Student: The target is Cmr5, a bacterial CRISPR type III-B/RAMP module-associated protein: MNTTAQKSSTSHPRPTLEQLRAQDAWRRAEVVKNESGQKYDKYVDAAKALPALIMNSGLMQVLAFCQEKGQKESGWHYGRVAADLRDWLQQRFPQRFPSAEFEPFMNQLMQASPQDFQAITAEAFAWLRWLRQMASARQGRD

The starting nanobody, numbered sequentially, is: QVQLVESGGGLVQAGGSLRLSCAASGSISSAIAMGWYRQAPGKQRELVAAILGDGIIFYADSVKGRFTLSRDNAKNTVYLQMNSLKPEDTAVYYCNVLTDTDYWGQGTQVTVSS

A model of the two together, with the target as the first chain:
């Protein structure tokens, strides 16, 4: 009769959303560090700057800014952080975002309800908090 | 360890111009961004313009084409040239330096009368 112990049965635990955010941020920062060489510090600086920009000017304006500046090598890091953010948001909201490419992604954001837009923005903040930390932790590693 | 002093606010008629200055004391070599925020009564503080560590400048859409942010590295000073001012630009303007810690100035009032 002790079946109750519904052990939660987790013979195979699932990662929490915080763990998924952290794992994704760690992996993307690793890829960027391996690809960008000495430019990696600029990616870290962009990851540190984006949350404040988004909080104060909104997600769409910041994604557009990053796309514009990322068209040139001098702003590459803004383009890359924004692309990684769109990729993560697409994984988190796959029904909303069938593509992480800039134009179709922005078209879906423009159509989002206020409630959906707020949820997407909150997810962007949650992931960027991990990216800022994980990207910084890789500075100086070799 | 960074202190920020703003100046240049005041009262101006619509269509006029003002130039704000923010001088930083202390080292800002590690700053991620430096720039200006504003807060009007009853509203949330909003970013106006920021110069990022690589020299790239972000402007809020509401001020693009009217405001120009610039920096004098020798003086550790940023300037906000505000042209074509409108009554909706009325706010307290705060200088900010973003490092691992945010540093804020005390604010300077800008009032644009019609």

Tutor: All structures and binding outcomes here are computed predictions, and none is a measurement.

Student: The first trial is L52I, in the binder's CDR2. What happens?

Tutor: Predicted binding is much weaker. L52 packs against the target's F65 and Y78, whereas the variant has no reliable pose. Isoleucine is equally hydrophobic but branches next to the backbone, which may fit poorly against these rings.

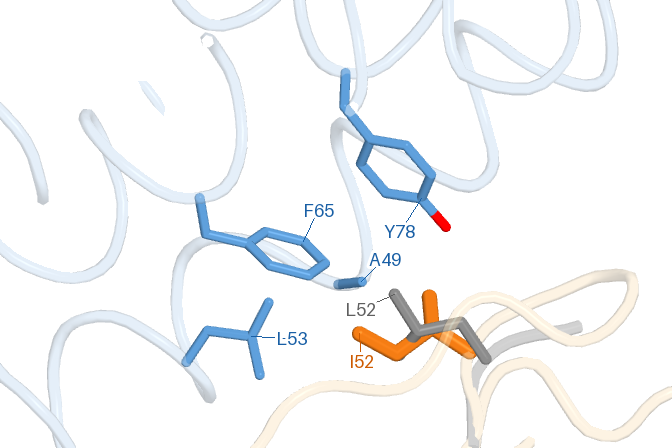
L52I overlaid on the parent's pose near target A49, L53, F65 and Y78, with the old side chain gray, the new one orange and target residues blue. Each close-up shows one of several predicted models, with close polar atoms joined by dashes; the text follows the consensus of the predictions, so the two can differ.

Student: What about F58M, also in CDR2?

Tutor: It ranks lower than the parent, still the starting design. The phenylalanine lies against target L53, S57, V62 and F65, and with methionine no convincing complex emerges. This parent may depend on the ring's broad contact.

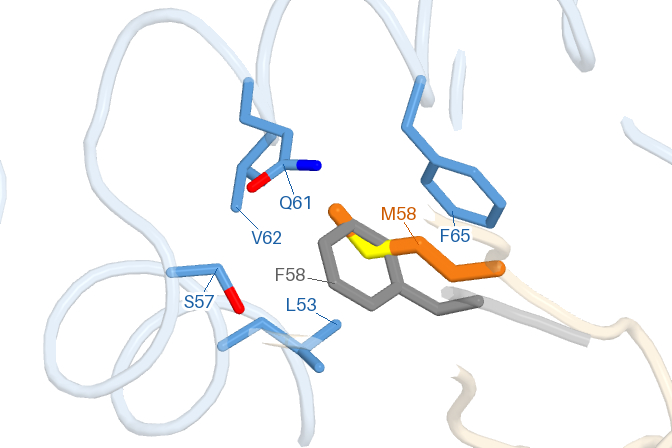
F58M beside target L53, S57, Q61, V62 and F65.

Student: And I57L, next door?

Tutor: Predicted affinity decreases, so the parent stays. Either side chain only grazes target F65 and K69, and the contacts don't explain the difference.

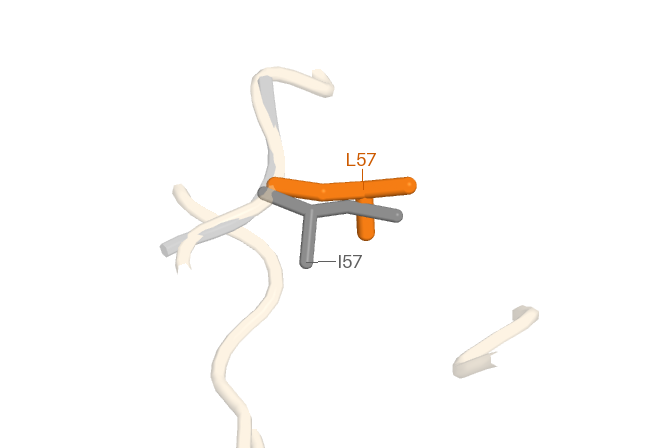
I57L, with no target residue near enough to draw.

Student: How does I32L in CDR1 fare together with G53R and I56E in CDR2?

Tutor: Predicted binding is much stronger, and this becomes the parent. The binder's G53 has no lasting contact, but arginine forms a salt bridge to target D45. Glutamate at 56 gives up target F65, keeps packing against K69 and Y78, and adds a salt bridge to K69. Binder residue 32 moves from target K48 and A49 to D45 and K48. Pairing opposite charges plausibly helps, though no single mutation can take the credit.

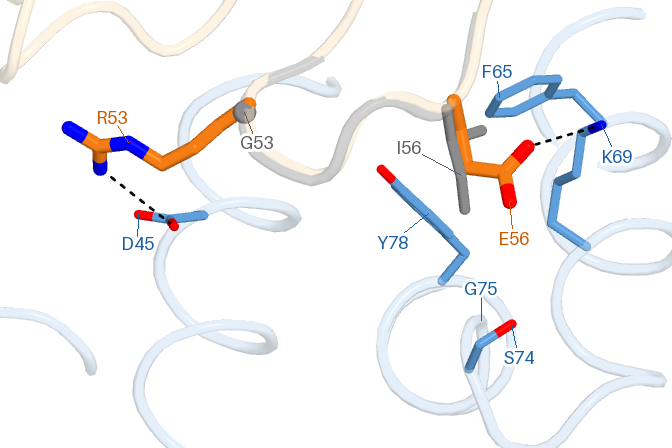
G53R and I56E among target D45, F65, K69 and Y78.

Student: What do L32I, R53S and E56F do to that parent?

Tutor: They greatly underperform in silico and are dropped. Both salt bridges disappear: the serine only hydrogen-bonds to target D45, and the phenylalanine rests on target K69, S74, G75 and Y78. The binder's I32 returns to target K48 and A49, while its Y37 gains a hydrogen bond to target N56. Losing charge pairing may be costly, but the three effects can't be separated.

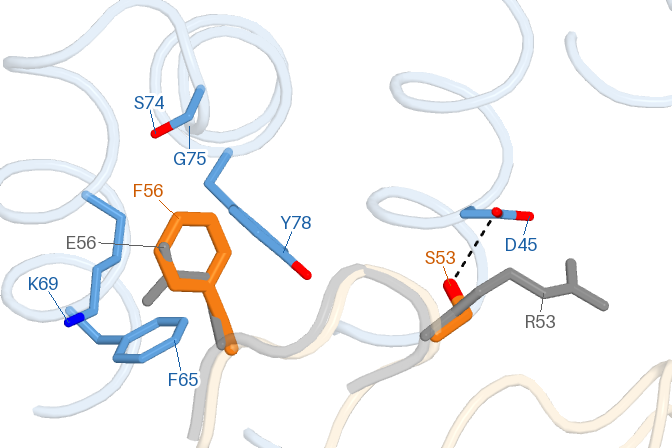
R53S and E56F with target D45, K69, S74, G75 and Y78.

Student: What does F58M do in the current parent?

Tutor: Here it ranks higher and is carried forward. Methionine keeps only target F65 of the ring's four partners, and the binder's D61 leaves target Q61. However, binder L32 gains target A49, binder L52 gains target L53, and binder Y37 hydrogen-bonds to target S57. Perhaps, with the changes at 32, 53 and 56 in place, a flexible side chain lets the neighbors settle closer. The same mutation can have opposite effects in different parents.

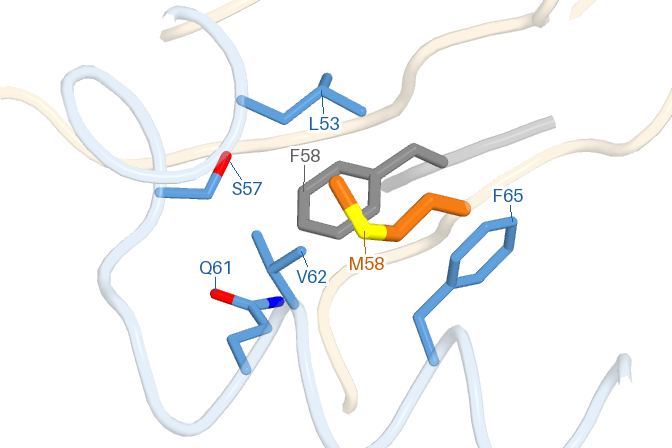
F58M in the updated parent, facing target L53, S57, Q61, V62 and F65.

Student: How about L52M?

Tutor: Predicted affinity increases, making this the new parent. Both leucine and methionine touch target L53, F65 and Y78, so the partners alone don't account for it. An unbranched, flexible chain may fit this hydrophobic patch more snugly, which would also agree with the isoleucine result.

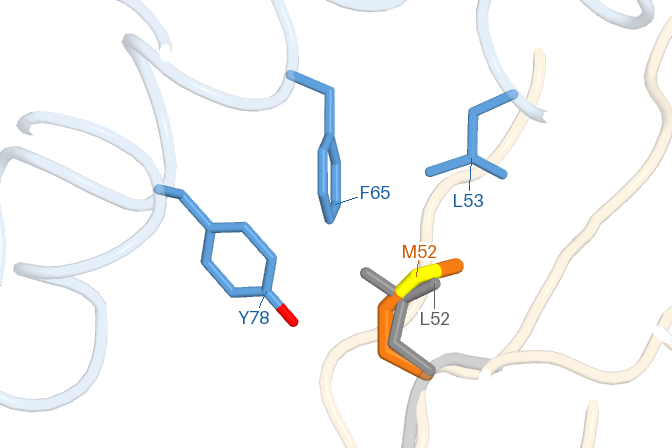
L52M against target L53, F65 and Y78.

Student: The next trial is D54S, in CDR2.

Tutor: That is computed to be highly unfavorable. The aspartate hydrogen-bonds to target H77 and Y78 and packs against Y78, while serine holds no stable contact. The pose shifts, and the binder's E56 loses both its salt bridge to target K69 and its packing on Y78. The carboxylate seems to anchor the loop in a way that a short hydroxyl side chain cannot.

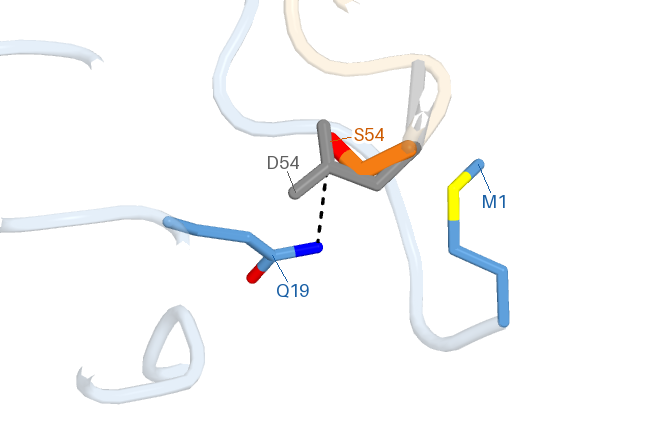
D54S with the parent overlaid on the variant's pose, and target M1 and Q19 drawn.

Student: What happens with L98D, in CDR3?

Tutor: The variant ranks far below the parent and has no dependable pose. The leucine covers target A49 and A52. Their methyl groups offer a carboxylate nothing to pair with, so burying a charge there is probably expensive.

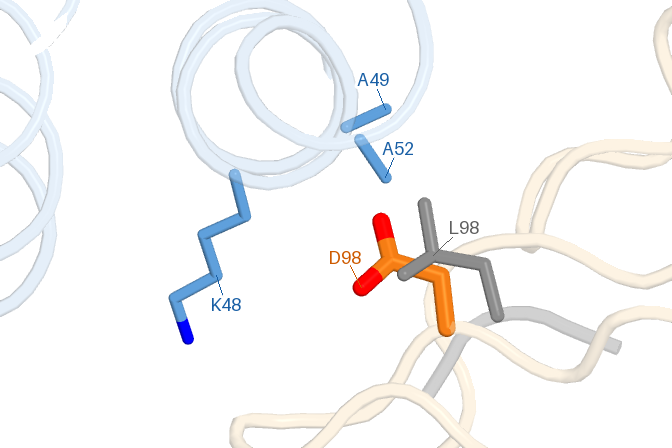
L98D near target K48, A49 and A52.

Student: And M52T and M58F combined with D102P in CDR3?

Tutor: Predicted affinity decreases sharply, and the binder can't be placed with confidence. In the parent, M52 meets target L53, F65 and Y78, M58 meets F65, and D102 hydrogen-bonds to target N56. Threonine branches near the backbone like isoleucine, phenylalanine undoes a favorable mutation, and proline can't make that side-chain bond. Any of them could contribute.

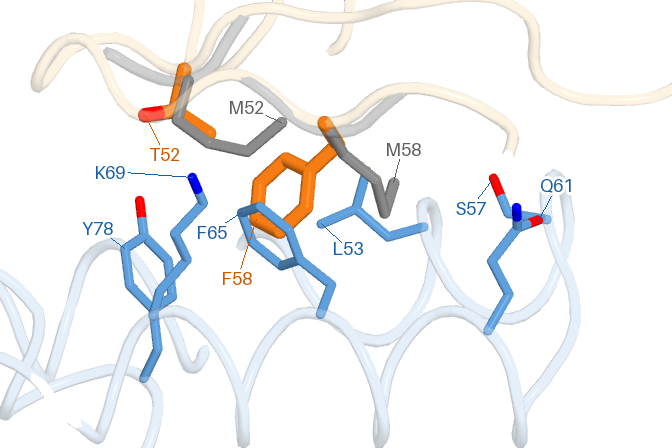
M52T and M58F overlaid on the parent's pose, near target L53, F65 and Y78.

Student: What about D102M on its own?

Tutor: Predicted binding is weaker. The hydrogen bond to target N56 gives way to packing on target A52, and the binder's W104 also loses N56. Binder M58 picks up target Q61 and V62, but this apparently doesn't make up for leaving the asparagine's amide without its partner.

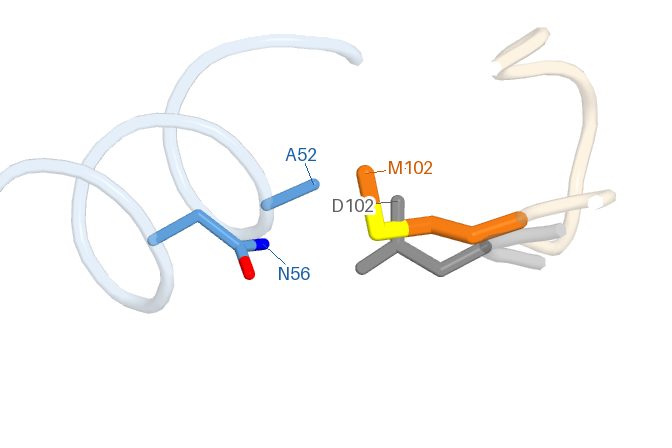
D102M beside target A52 and N56.

Student: How do I57W, M58W and L98Y fare together?

Tutor: They rank far lower, with no trustworthy pose. In the parent, I57 just brushes target F65 and K69, M58 contacts F65, and L98 sits on target A49 and A52. Three large aromatics may crowd the interface, though I can't say which matters most.

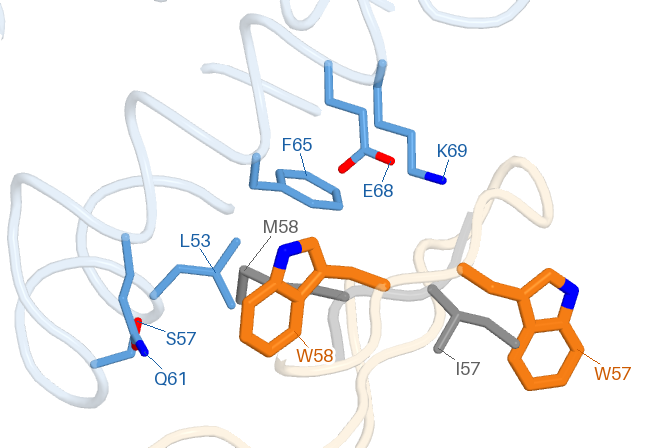
I57W and M58W near target L53, F65, E68 and K69.

Student: And L32M with L98R and D102E?

Tutor: This set also underperforms badly in silico and yields no credible complex. The parent's L32 packs against target D45, K48 and A49, its L98 against A49 and A52, and its D102 bonds to target N56. Arginine puts a charge on the alanine patch, and glutamate may be too long for the hydrogen bond. Neither those nor the methionine is tested separately.

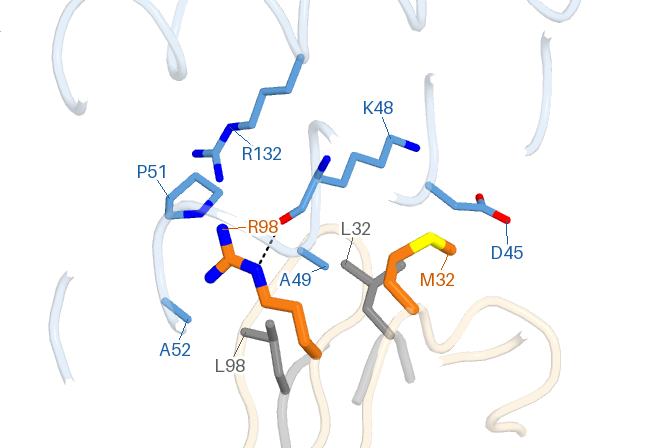
L32M and L98R near target D45, K48, A49, A52 and R132.

Student: What does E56I do?

Tutor: Predicted binding is essentially unchanged, and the parent keeps its glutamate. Isoleucine loses the salt bridge to target K69 but still packs against K69 and Y78 and adds F65, while binder M58 gains target Q61 and V62. Packing seems able to replace the charge pair. That hints that the earlier triple mutation owes more to positions 32 and 53, although the parent has changed since.

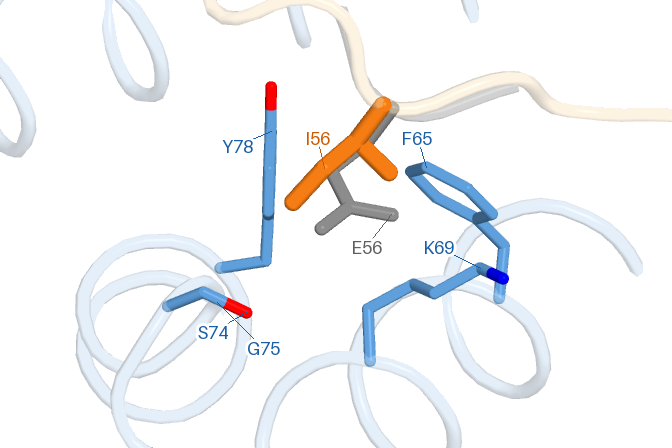
E56I next to target F65, K69 and Y78.

Student: And D102P alone?

Tutor: It is computed to be strongly unfavorable. The hydrogen bond to target N56 disappears and proline makes no sustained contact, even though binder M58 again reaches target Q61 and V62. Methionine at 102 loses the same bond at less cost, perhaps because it packs instead and doesn't constrain the backbone. Proline alone could therefore explain much of the drop in the triple that contains it.

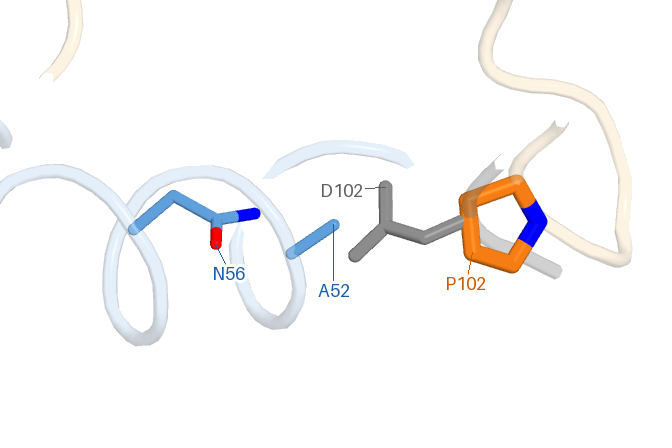
D102P beside target A52 and N56.

Student: Which design is best overall?

Tutor: The one carrying I32L, L52M, G53R, I56E and F58M. It ranks far above the start, and its interface is predicted with confidence: QVQLVESGGGLVQAGGSLRLSCAASGSISSALAMGWYRQAPGKQRELVAAIMRDGEIMYADSVKGRFTLSRDNAKNTVYLQMNSLKPEDTAVYYCNVLTDTDYWGQGTQVTVSS

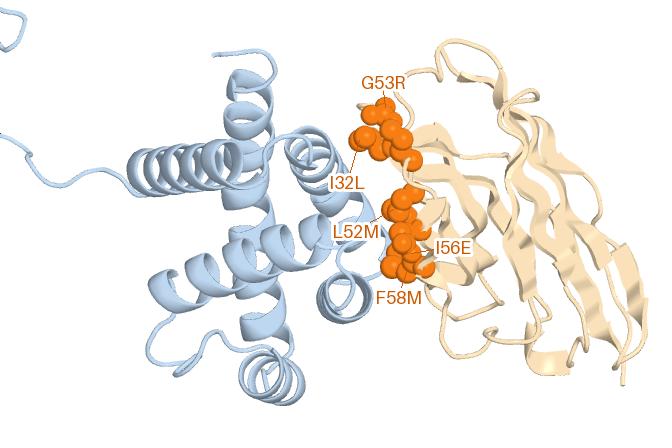
The final complex, with the target pale blue, the binder pale orange and the mutated side chains as orange spheres.

Student: So what does this target want from a binder?

Tutor: The predictions favor a largely helical binding surface being met by flexible hydrophobic side chains and well-placed polar ones. In CDR2, they favor methionine at 52 against target L53, F65 and Y78, and aspartate at 54 bonding to target H77 and Y78. Methionine at 58, on target F65, is preferred only in the parent with the other CDR changes. Arginine at 53 pairs with target D45 and leucine at 32 covers D45, K48 and A49, though their benefit is seen only in combination. Position 56 accepts glutamate or isoleucine beside target K69, and 57 prefers isoleucine to leucine.

In CDR3, they favor leucine at 98 over target A49 and A52, and aspartate at 102 for target N56. The binder's framework residues Y37, L47 and W104 add contacts around target N56, S57 and Q61.

The predictions argue against branching near the backbone at 52, a charge at 98, and giving up the hydrogen bonds at 54 or 102, especially for proline at 102. They also disfavor adding large aromatics at 57, 58 and 98 together.